Designing a minibinder for an Arthrobacter DUF3168 protein

How can a small protein grip a surface that mixes acidic side chains, greasy groups and exposed backbone? Charges need partners, nonpolar groups need cover, and buried backbone needs hydrogen bonds. This site, on a DUF3168 domain-containing protein from an unclassified Arthrobacter, presents all three demands across its strands and loops.

Target sequence: MSAQDTLLAMVKAAIPSVTVYDGIITDKEDSLPARYAVLYAPPGLAVAGDVGVTATGRHYDWSITFVAAAPDVHNAAELRWQVQWAQQRVRDYLTARKLTVGGQKIEHVHAELPGRDEQIPARVVLYASDKYRALT

Starting 76-residue binder: SRLRDALRAALRRILPGDEARIDEILRELEREPRRTFPVVIRVDGEERDATLKIRPPRDRDGNISDNGQYLIFLSQ

Predicted structure:
């Protein structure tokens, strides 16, 4: 199993009630679940696998975008808490774990505060991105 | 740039081997960051028409986010 597959499985396990996409959202924007996340694994992260890859001293950075949406602007505070809840669940889960055998625990680098995309006037969409790093 | 490199990598997953189309999409996104593109994808050896929608990552201030990536929607 590649490091990318391992990351995706970890994120799905941390927030099982939230749809998690692997970099590409394979649904129409107007048919999306009310809550979802997108994992962005950069090139080169997939070098770790089922063969016990030892730590190499390299940092691999990735990001996760968390999204919550509703048709009603009155829900904005609730949506903000849903995004922050997902950010915290994934942070707690990932930082307790390692990406590779012999590596260090995954590091949380940054969490954005949730913000509204005001260029989508027909509905309320909030999202925030987090950055992570692993020493492999 | 980080965002451009990541977007190119994602486009290569969607349109493997079609570097000309990928370059065209990247060029058009430099003109207008929120774009919709008709594309042809290969599913089980068959070509299928699909719609690729790309939205920039925005932070709470409405700026391009330093922490996010393009949102990439692929639908048939």
């Amino acid at each position: 199993m590649s490091a990318q597959d391992t990351l995706l499985a970890m994120v799905k396990a941390a927030i099982p009630s939230v749809t998690v996409y692997d970099g590409i959202i394979t649904d129409k924007e107007d048919s999306l679940p009310a809550r979802y996340a997108v994992l962005y694994a950069p090139p080169g992260l997939a070098v770790a696998g089922d063969v016990g890859v030892t730590a190499t001293g390299r940092h691999y950075d990735w990001s996760i975008t968390f999204v919550a949406a509703a048709p009603d602007v009155h829900n904005a505070a609730e949506l903000r808490w849903q995004v922050q809840w997902a950010q915290q669940r994934v942070r707690d889960y990932l930082t307790a774990r390692k990406l590779t055998v012999g590596g260090q625990k995954i590091e949380h680098v940054h969490a954005e505060l949730p913000g509204r995309d005001e260029q989508i006037p027909a509905r309320v969409v909030l999202y925030a991105s987090d950055k992570y790093r692993a020493l492999t | 740039s980080r965002l451009r490199d990541a977007l190119r990598a994602a486009l290569r997953r969607i349109l493997p081997g079609d570097e000309a189309r990928i370059d065209e999409i990247l060029r058009e996104l430099e003109r207008e960051p929120r774009r919709t593109f008709p594309v042809v994808i290969r599913v089980d050896g068959e070509e299928r028409d699909a719609t690729l929608k790309i939205r920039p990552p925005r932070d709470r201030d409405g700026n391009i986010s330093d922490n996010g990536q393009y949102l990439i929607f692929l639908s048939q």

All structures and binding effects here are predicted by computation, not measured. Each variant is made from, and compared with, the best design so far, called the incumbent. Mutations are always in the binder, and target residues are identified as such.

Problem. Loop residue N67 lies against target H110, E112 and K131, hydrogen bonding to E112, while Q69 rests on target Y40. What does N67S/Q69F do?

Solution. Computed binding goes down sharply. F69 still meets target Y40, and S67 keeps the hydrogen bond and the K131 contact but loses the other packing. Serine may be too small, though either mutation could be responsible.

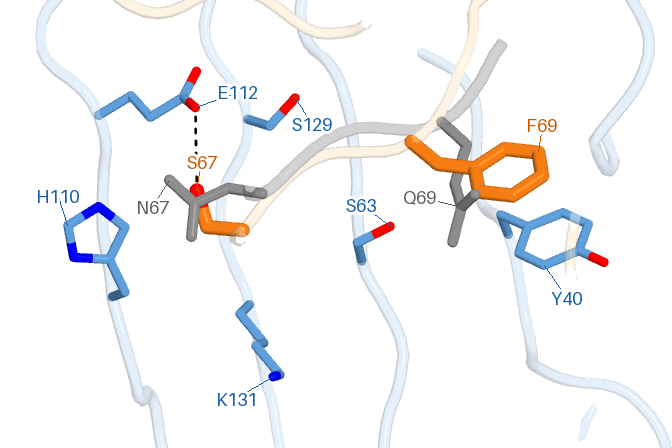
N67S/Q69F near target Y40, H110, E112 and K131, with old side chains gray, new ones orange and target residues blue. Only one of the repeated predictions is pictured each time, with dashes for its possible hydrogen bonds; the text follows the consensus of the predictions, so the two can differ.

Problem. Among the binder's loops, R34 hydrogen bonds to target Q119 and R60 leans on target L113. How does R34T/R60L fare?

Solution. Predicted binding is reduced. T34 finds no lasting partner, L60 shifts to target G115 and R116, and binder N67 loses its bond to target E112. The shorter, uncharged replacements may fail to reach the original partners.

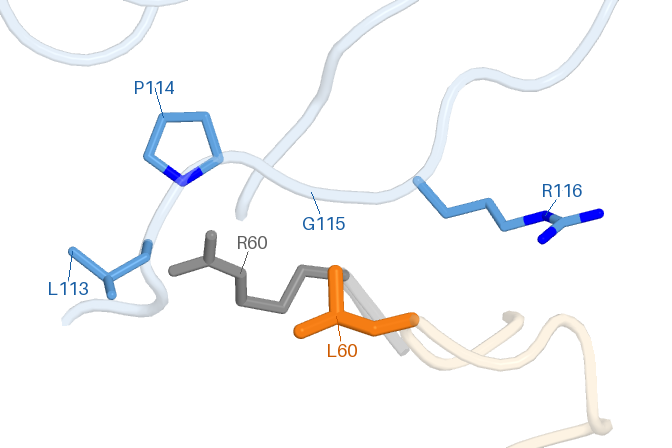
R60L beside target L113, G115 and R116.

Problem. Strand residue R55 forms salt bridges with target E29 and D117 and contacts I120. L71, on another strand, grazes target I25, Y40 and T65. What follows from R55F/L71M?

Solution. The pair is predicted to be severely damaging. No reliable bound structure emerges, so new contacts are unknown. Phenylalanine cannot form salt bridges, which is one plausible cause.

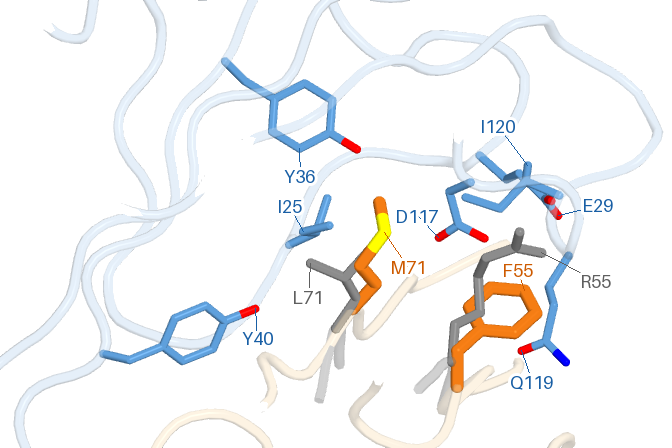
R55F/L71M with target I25, E29, Y40 and D117.

Problem. N67 sits among target H110, E112 and K131, and strand residue F73 nestles against target I25, E29 and L32. What about N67Y/F73L?

Solution. Computed binding falls steeply, and the binder's placement becomes uncertain. Tyrosine may crowd a polar niche, or leucine may underfill the space the ring occupied.

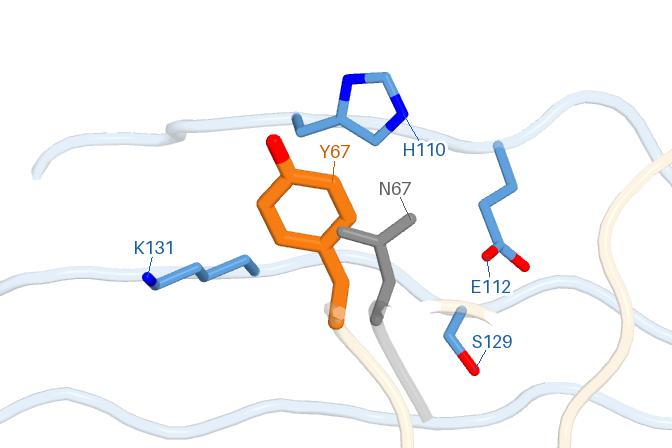
N67Y near target H110, E112 and K131.

Problem. L71 brushes target I25, Y40 and T65, while F73 covers target I25, E29 and L32. How does L71Q/F73H compare?

Solution. Predicted binding is greatly reduced, with no dependable model of the complex. Both mutations make this strand more polar, which probably suits the target's nonpolar groups poorly.

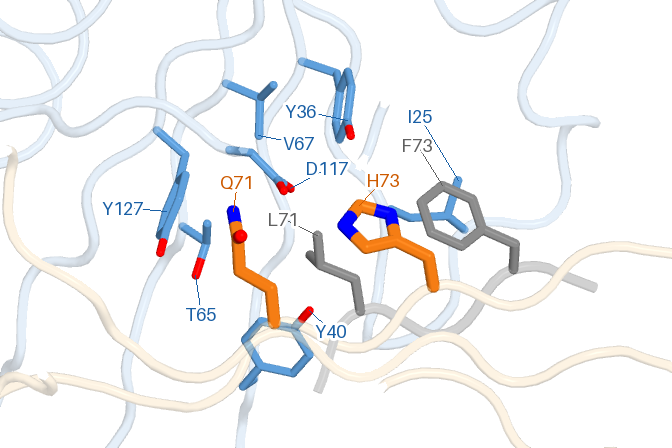
L71Q/F73H with target I25, Y36, Y40 and T65.

Problem. Helix residue I14 contacts target I24, and loop residue G68 skims target S63, T65 and S129. What is expected of I14F/G68H?

Solution. It is predicted to be very damaging, and the binding arrangement is unresolved. Both mutations add rings where room may be limited, and replacing glycine also restricts the backbone.

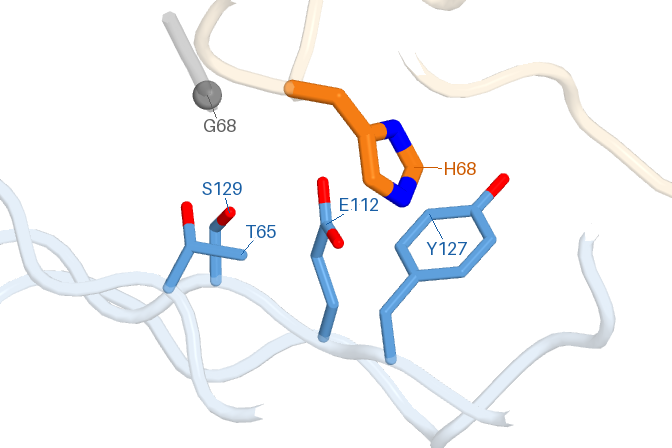
G68H near target T65, E112 and S129.

Problem. R60 rests against target L113, and loop residue S65 hydrogen bonds to target E112. What does R60Y/S65N change?

Solution. Computed binding goes down. Y60 moves to target G115 and R116, as leucine did, while N65 retains its bond. Binder G68 and Q69 gain hydrogen bonds to target E112 and S63 respectively, but N67 loses its own. Extra bonds apparently need not compensate for a rearranged loop.

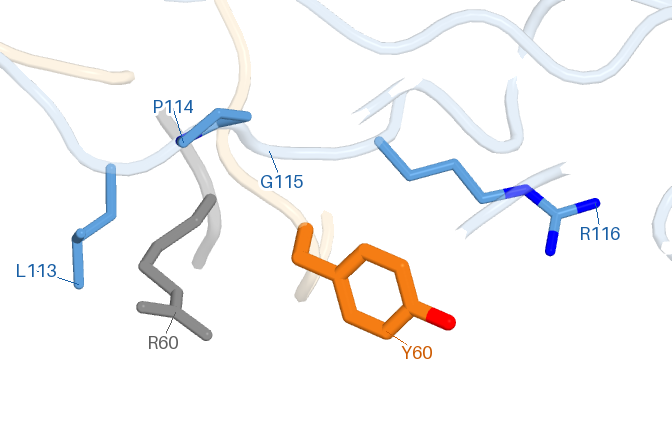
R60Y beside target L113, G115 and R116.

Problem. Loop residue R58 lightly contacts target Q119 and Y127, and strand residue S75 lies against target K28. What does R58K/S75E bring?

Solution. Predicted binding is improved, and this variant becomes the incumbent. The K58 backbone hydrogen bonds to target Y127. E75 stays against target K28 and bonds to the backbone of target E29. These gains may outweigh its proximity to E29's negative charge and the loss of R55's bridge to target D117.

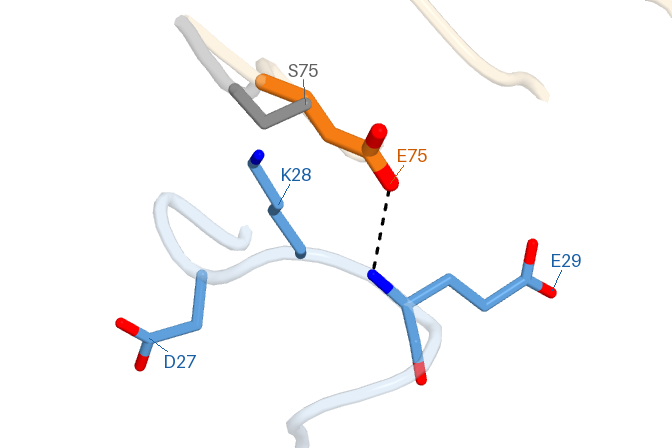
S75E with target D27, K28 and E29.

Problem. Helix residue A6 has no persistent target partner, and G68 now grazes target E112 and S129. How does A6S/G68D perform?

Solution. It is predicted to be damaging. S6 remains unengaged. D68 hydrogen bonds to target S129 but brings negative charge near target E112, and binder N67 loses a bond to target H110 and packing against E112. Repulsion or loop strain could explain this.

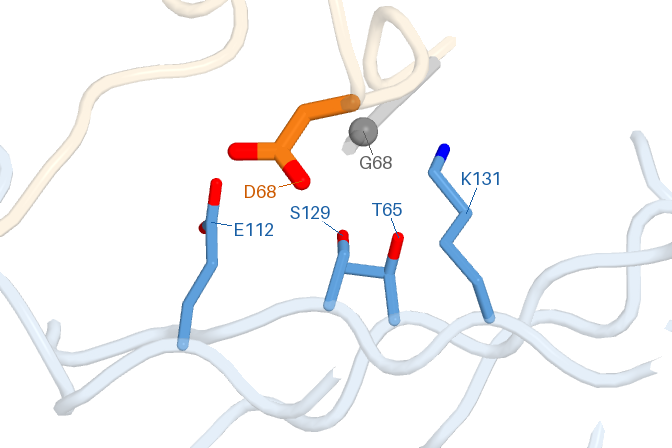
G68D near target E112 and S129.

Problem. Helix residue A10 only just reaches target I24, while loop residue Y70 bonds through its backbone to target Y40. What happens with A10Q/Y70F?

Solution. Computed binding goes up, and both mutations join the incumbent. Q10 settles against target G23, and F70 preserves the backbone bond, which needs no side-chain hydroxyl. Glutamine's reach may help, but this pair alone cannot assign credit.

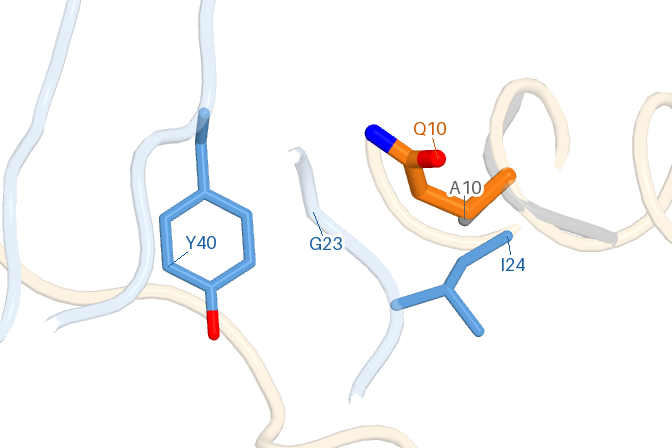
A10Q with target G23, I24 and Y40.

Problem. Loop residue D59 skims target E112, while E75 engages target K28 and the E29 backbone. Where does D59L/E75M leave binding?

Solution. Predicted binding is heavily reduced. L59 brushes target R116 and Y127, and M75 still contacts K28 but loses the backbone bond. Binder R55 regains its bridge to target D117, while Q10 leaves target G23. Glutamate's polar tip may matter, although D59L could also contribute.

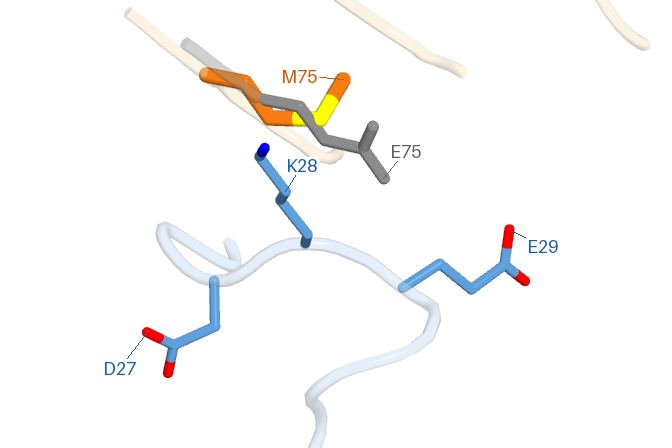
E75M with target D27, K28 and E29.

Problem. K58 lies against target D117 and Y127, and its backbone hydrogen bonds to Y127. What does K58R do?

Solution. It is predicted to be advantageous and enters the incumbent. R58 keeps the backbone bond without the packing, and binder L71 now meets target Y127, perhaps reflecting a better seated loop. Since this restores the original residue, the earlier R58K/S75E gain probably came from E75.

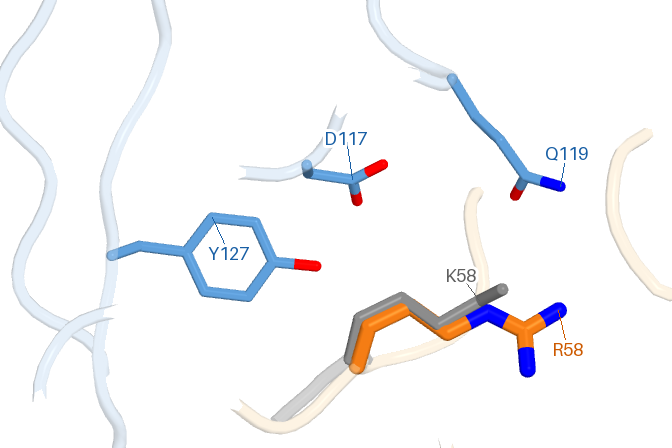
K58R near target D117, Q119 and Y127.

Problem. Helix residue R13 forms a salt bridge with target D22, bonds to its backbone and contacts target I24. The R58 backbone bonds to target Y127. How does R13L/R58Y fare?

Solution. Computed binding drops a long way. L13 disengages, Y58 trades the bond for contact with target D117, and Q10 leaves target G23. New polar contacts from binder R34 and N67 do not compensate. Losing the helix's charged anchor is a likely contributor.

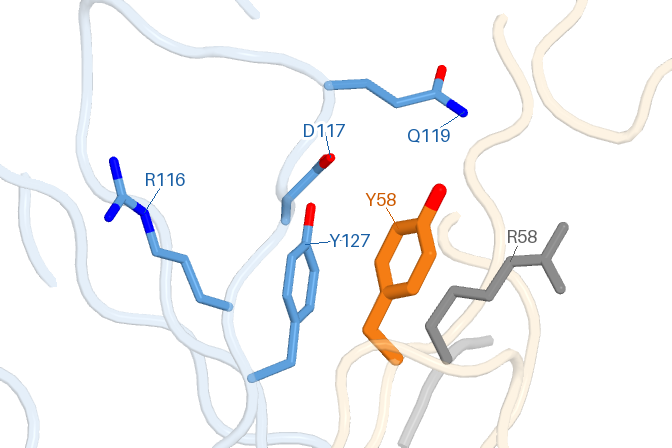
R58Y near target D117 and Y127.

Problem. R55 pairs with target E29, and F73 sits against target I25, E29 and L32. What results from R55E/F73Y?

Solution. Predicted binding is reduced. Y73 keeps the I25 and L32 contacts and hydrogen bonds to target Y36. E55, however, forfeits the salt bridge and lies near acidic target D117. The charge reversal is the likelier culprit, leaving tyrosine's own effect unknown.

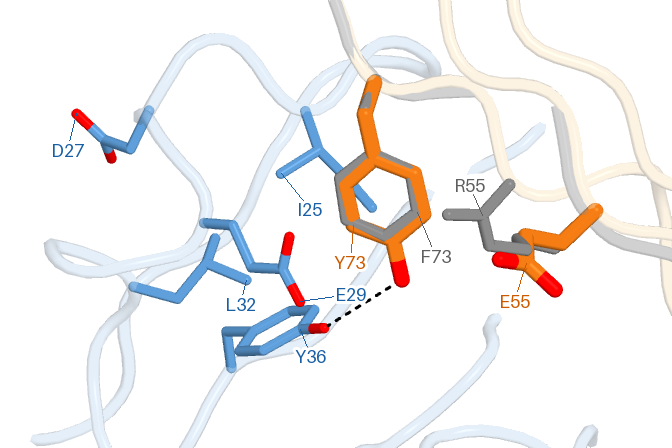
R55E/F73Y with target I25, E29, L32 and Y36.

Problem. Helix residue A9 has no regular target contact, while R34 touches target Q119 and bonds to its backbone. What about A9L/R34A?

Solution. The pair is predicted to be tolerated, with binding essentially unchanged, and the incumbent stays. L9 grazes target P42, A34 disengages, and Q10 loses target G23. R34 seems dispensable unless L9 offsets its loss, casting suspicion on R60L in the earlier R34T/R60L variant.

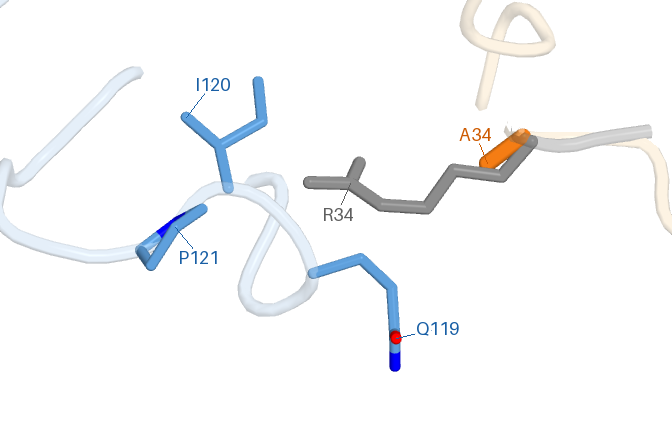
R34A near target Q119, I120 and P121.

Problem. G68 lies lightly against target E112 and S129, and strand residue L74 pairs backbone to backbone with target I25. What does G68S/L74W do?

Solution. Computed binding goes down markedly, and no trustworthy complex is obtained. Bulky tryptophan could disturb the strand pairing, or position 68 may need glycine's small size and flexibility.

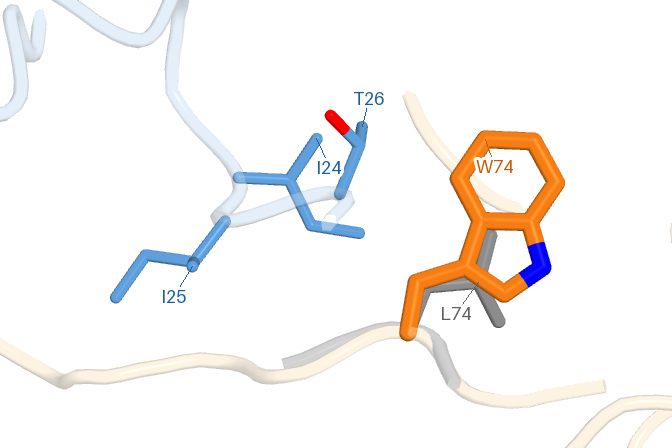
L74W beside target I24, I25 and T26.

Problem. Strand neighbours K53 and R55 both form salt bridges with target E29. What is the effect of K53N/R55F?

Solution. It is predicted to be highly damaging. N53 loses touch with the target, and F55 rests on target I120. Binder F73 and E75 also lose contacts with E29. Removing both positive charges probably loosens the hold on that target loop.

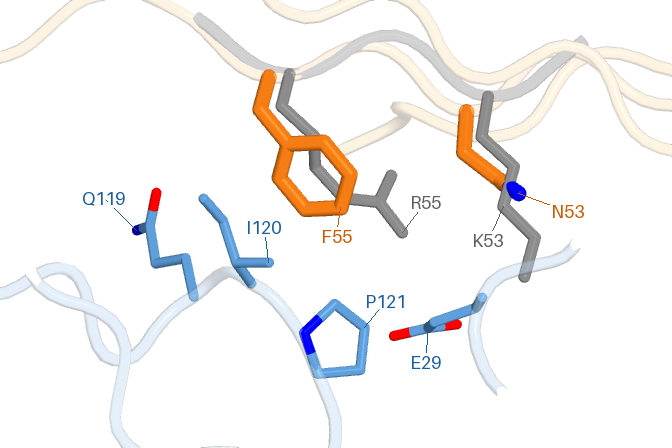
K53N/R55F with target E29 and I120.

Problem. K53 makes a salt bridge to target E29. How does K53Q alone compare?

Solution. Predicted binding is strongly reduced. Q53 still hydrogen bonds to E29, but binder F73 loses its contact there and L71 leaves target Y127. This single mutation suggests that a neutral hydrogen bond cannot replace the charge.

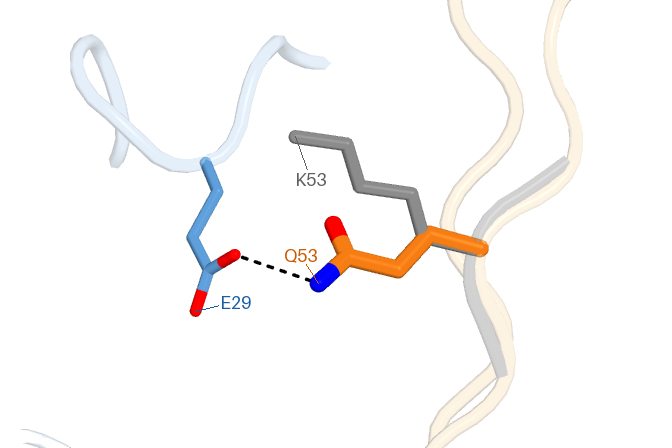
K53Q beside target E29.

Problem. Q10 lies against target G23. What does Q10A do?

Solution. Computed binding goes down substantially. A10 merely brushes target I24, and contacts shift elsewhere, with binder N67 switching its hydrogen bond from target E112 to K131. This supports crediting Q10 in A10Q/Y70F. However, A9L/R34A lost the G23 contact without penalty, so that contact does not fully explain the effect.

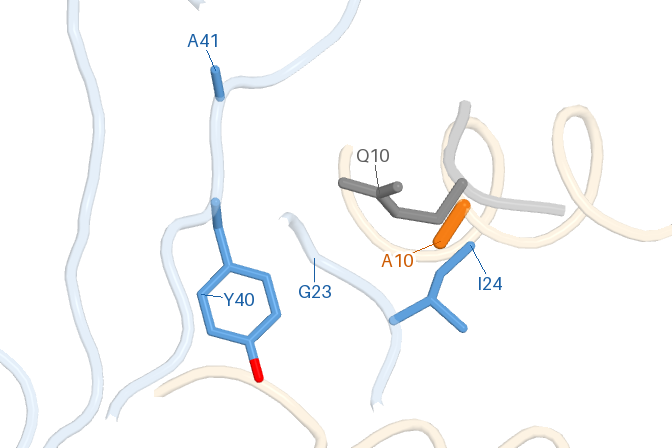
Q10A with target G23, I24 and Y40.

The best design overall carries A10Q/Y70F/S75E. Its predicted binding is far better than the starting binder's, and its interface is modelled with confidence.

Final sequence: SRLRDALRAQLRRILPGDEARIDEILRELEREPRRTFPVVIRVDGEERDATLKIRPPRDRDGNISDNGQFLIFLEQ

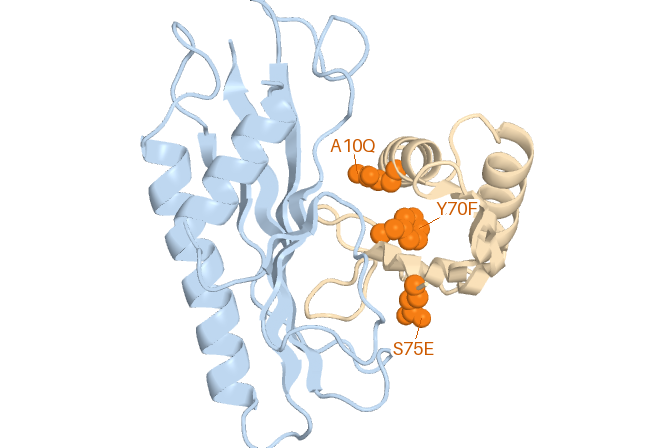
The final complex, with the target pale blue, the binder pale orange and side chains that differ from the start as orange spheres.

What does this target want? The predictions favor a binder strand whose I72 and L74 pair with the backbone of target I25, with nonpolar L71 and F73 covering target Y127, I25 and L32. They favor positive charge facing the target's acids: K53 and R55 at E29, and R13 at D22. Single mutations give the clearest support, favoring lysine over glutamine at binder position 53, glutamine over alanine at 10, and arginine over lysine at 58.

Paired mutations, less conclusively, favor glutamate at 75 beside target K28, arginine at 60 against target L113, and compact N67 and G68 near target E112. Binder R34 appears less important. The predictions argue against removing the salt bridges, placing acids near target E112 or D117, making the strand's nonpolar contacts polar, and adding bulk at binder positions 14, 67, 68 or 74.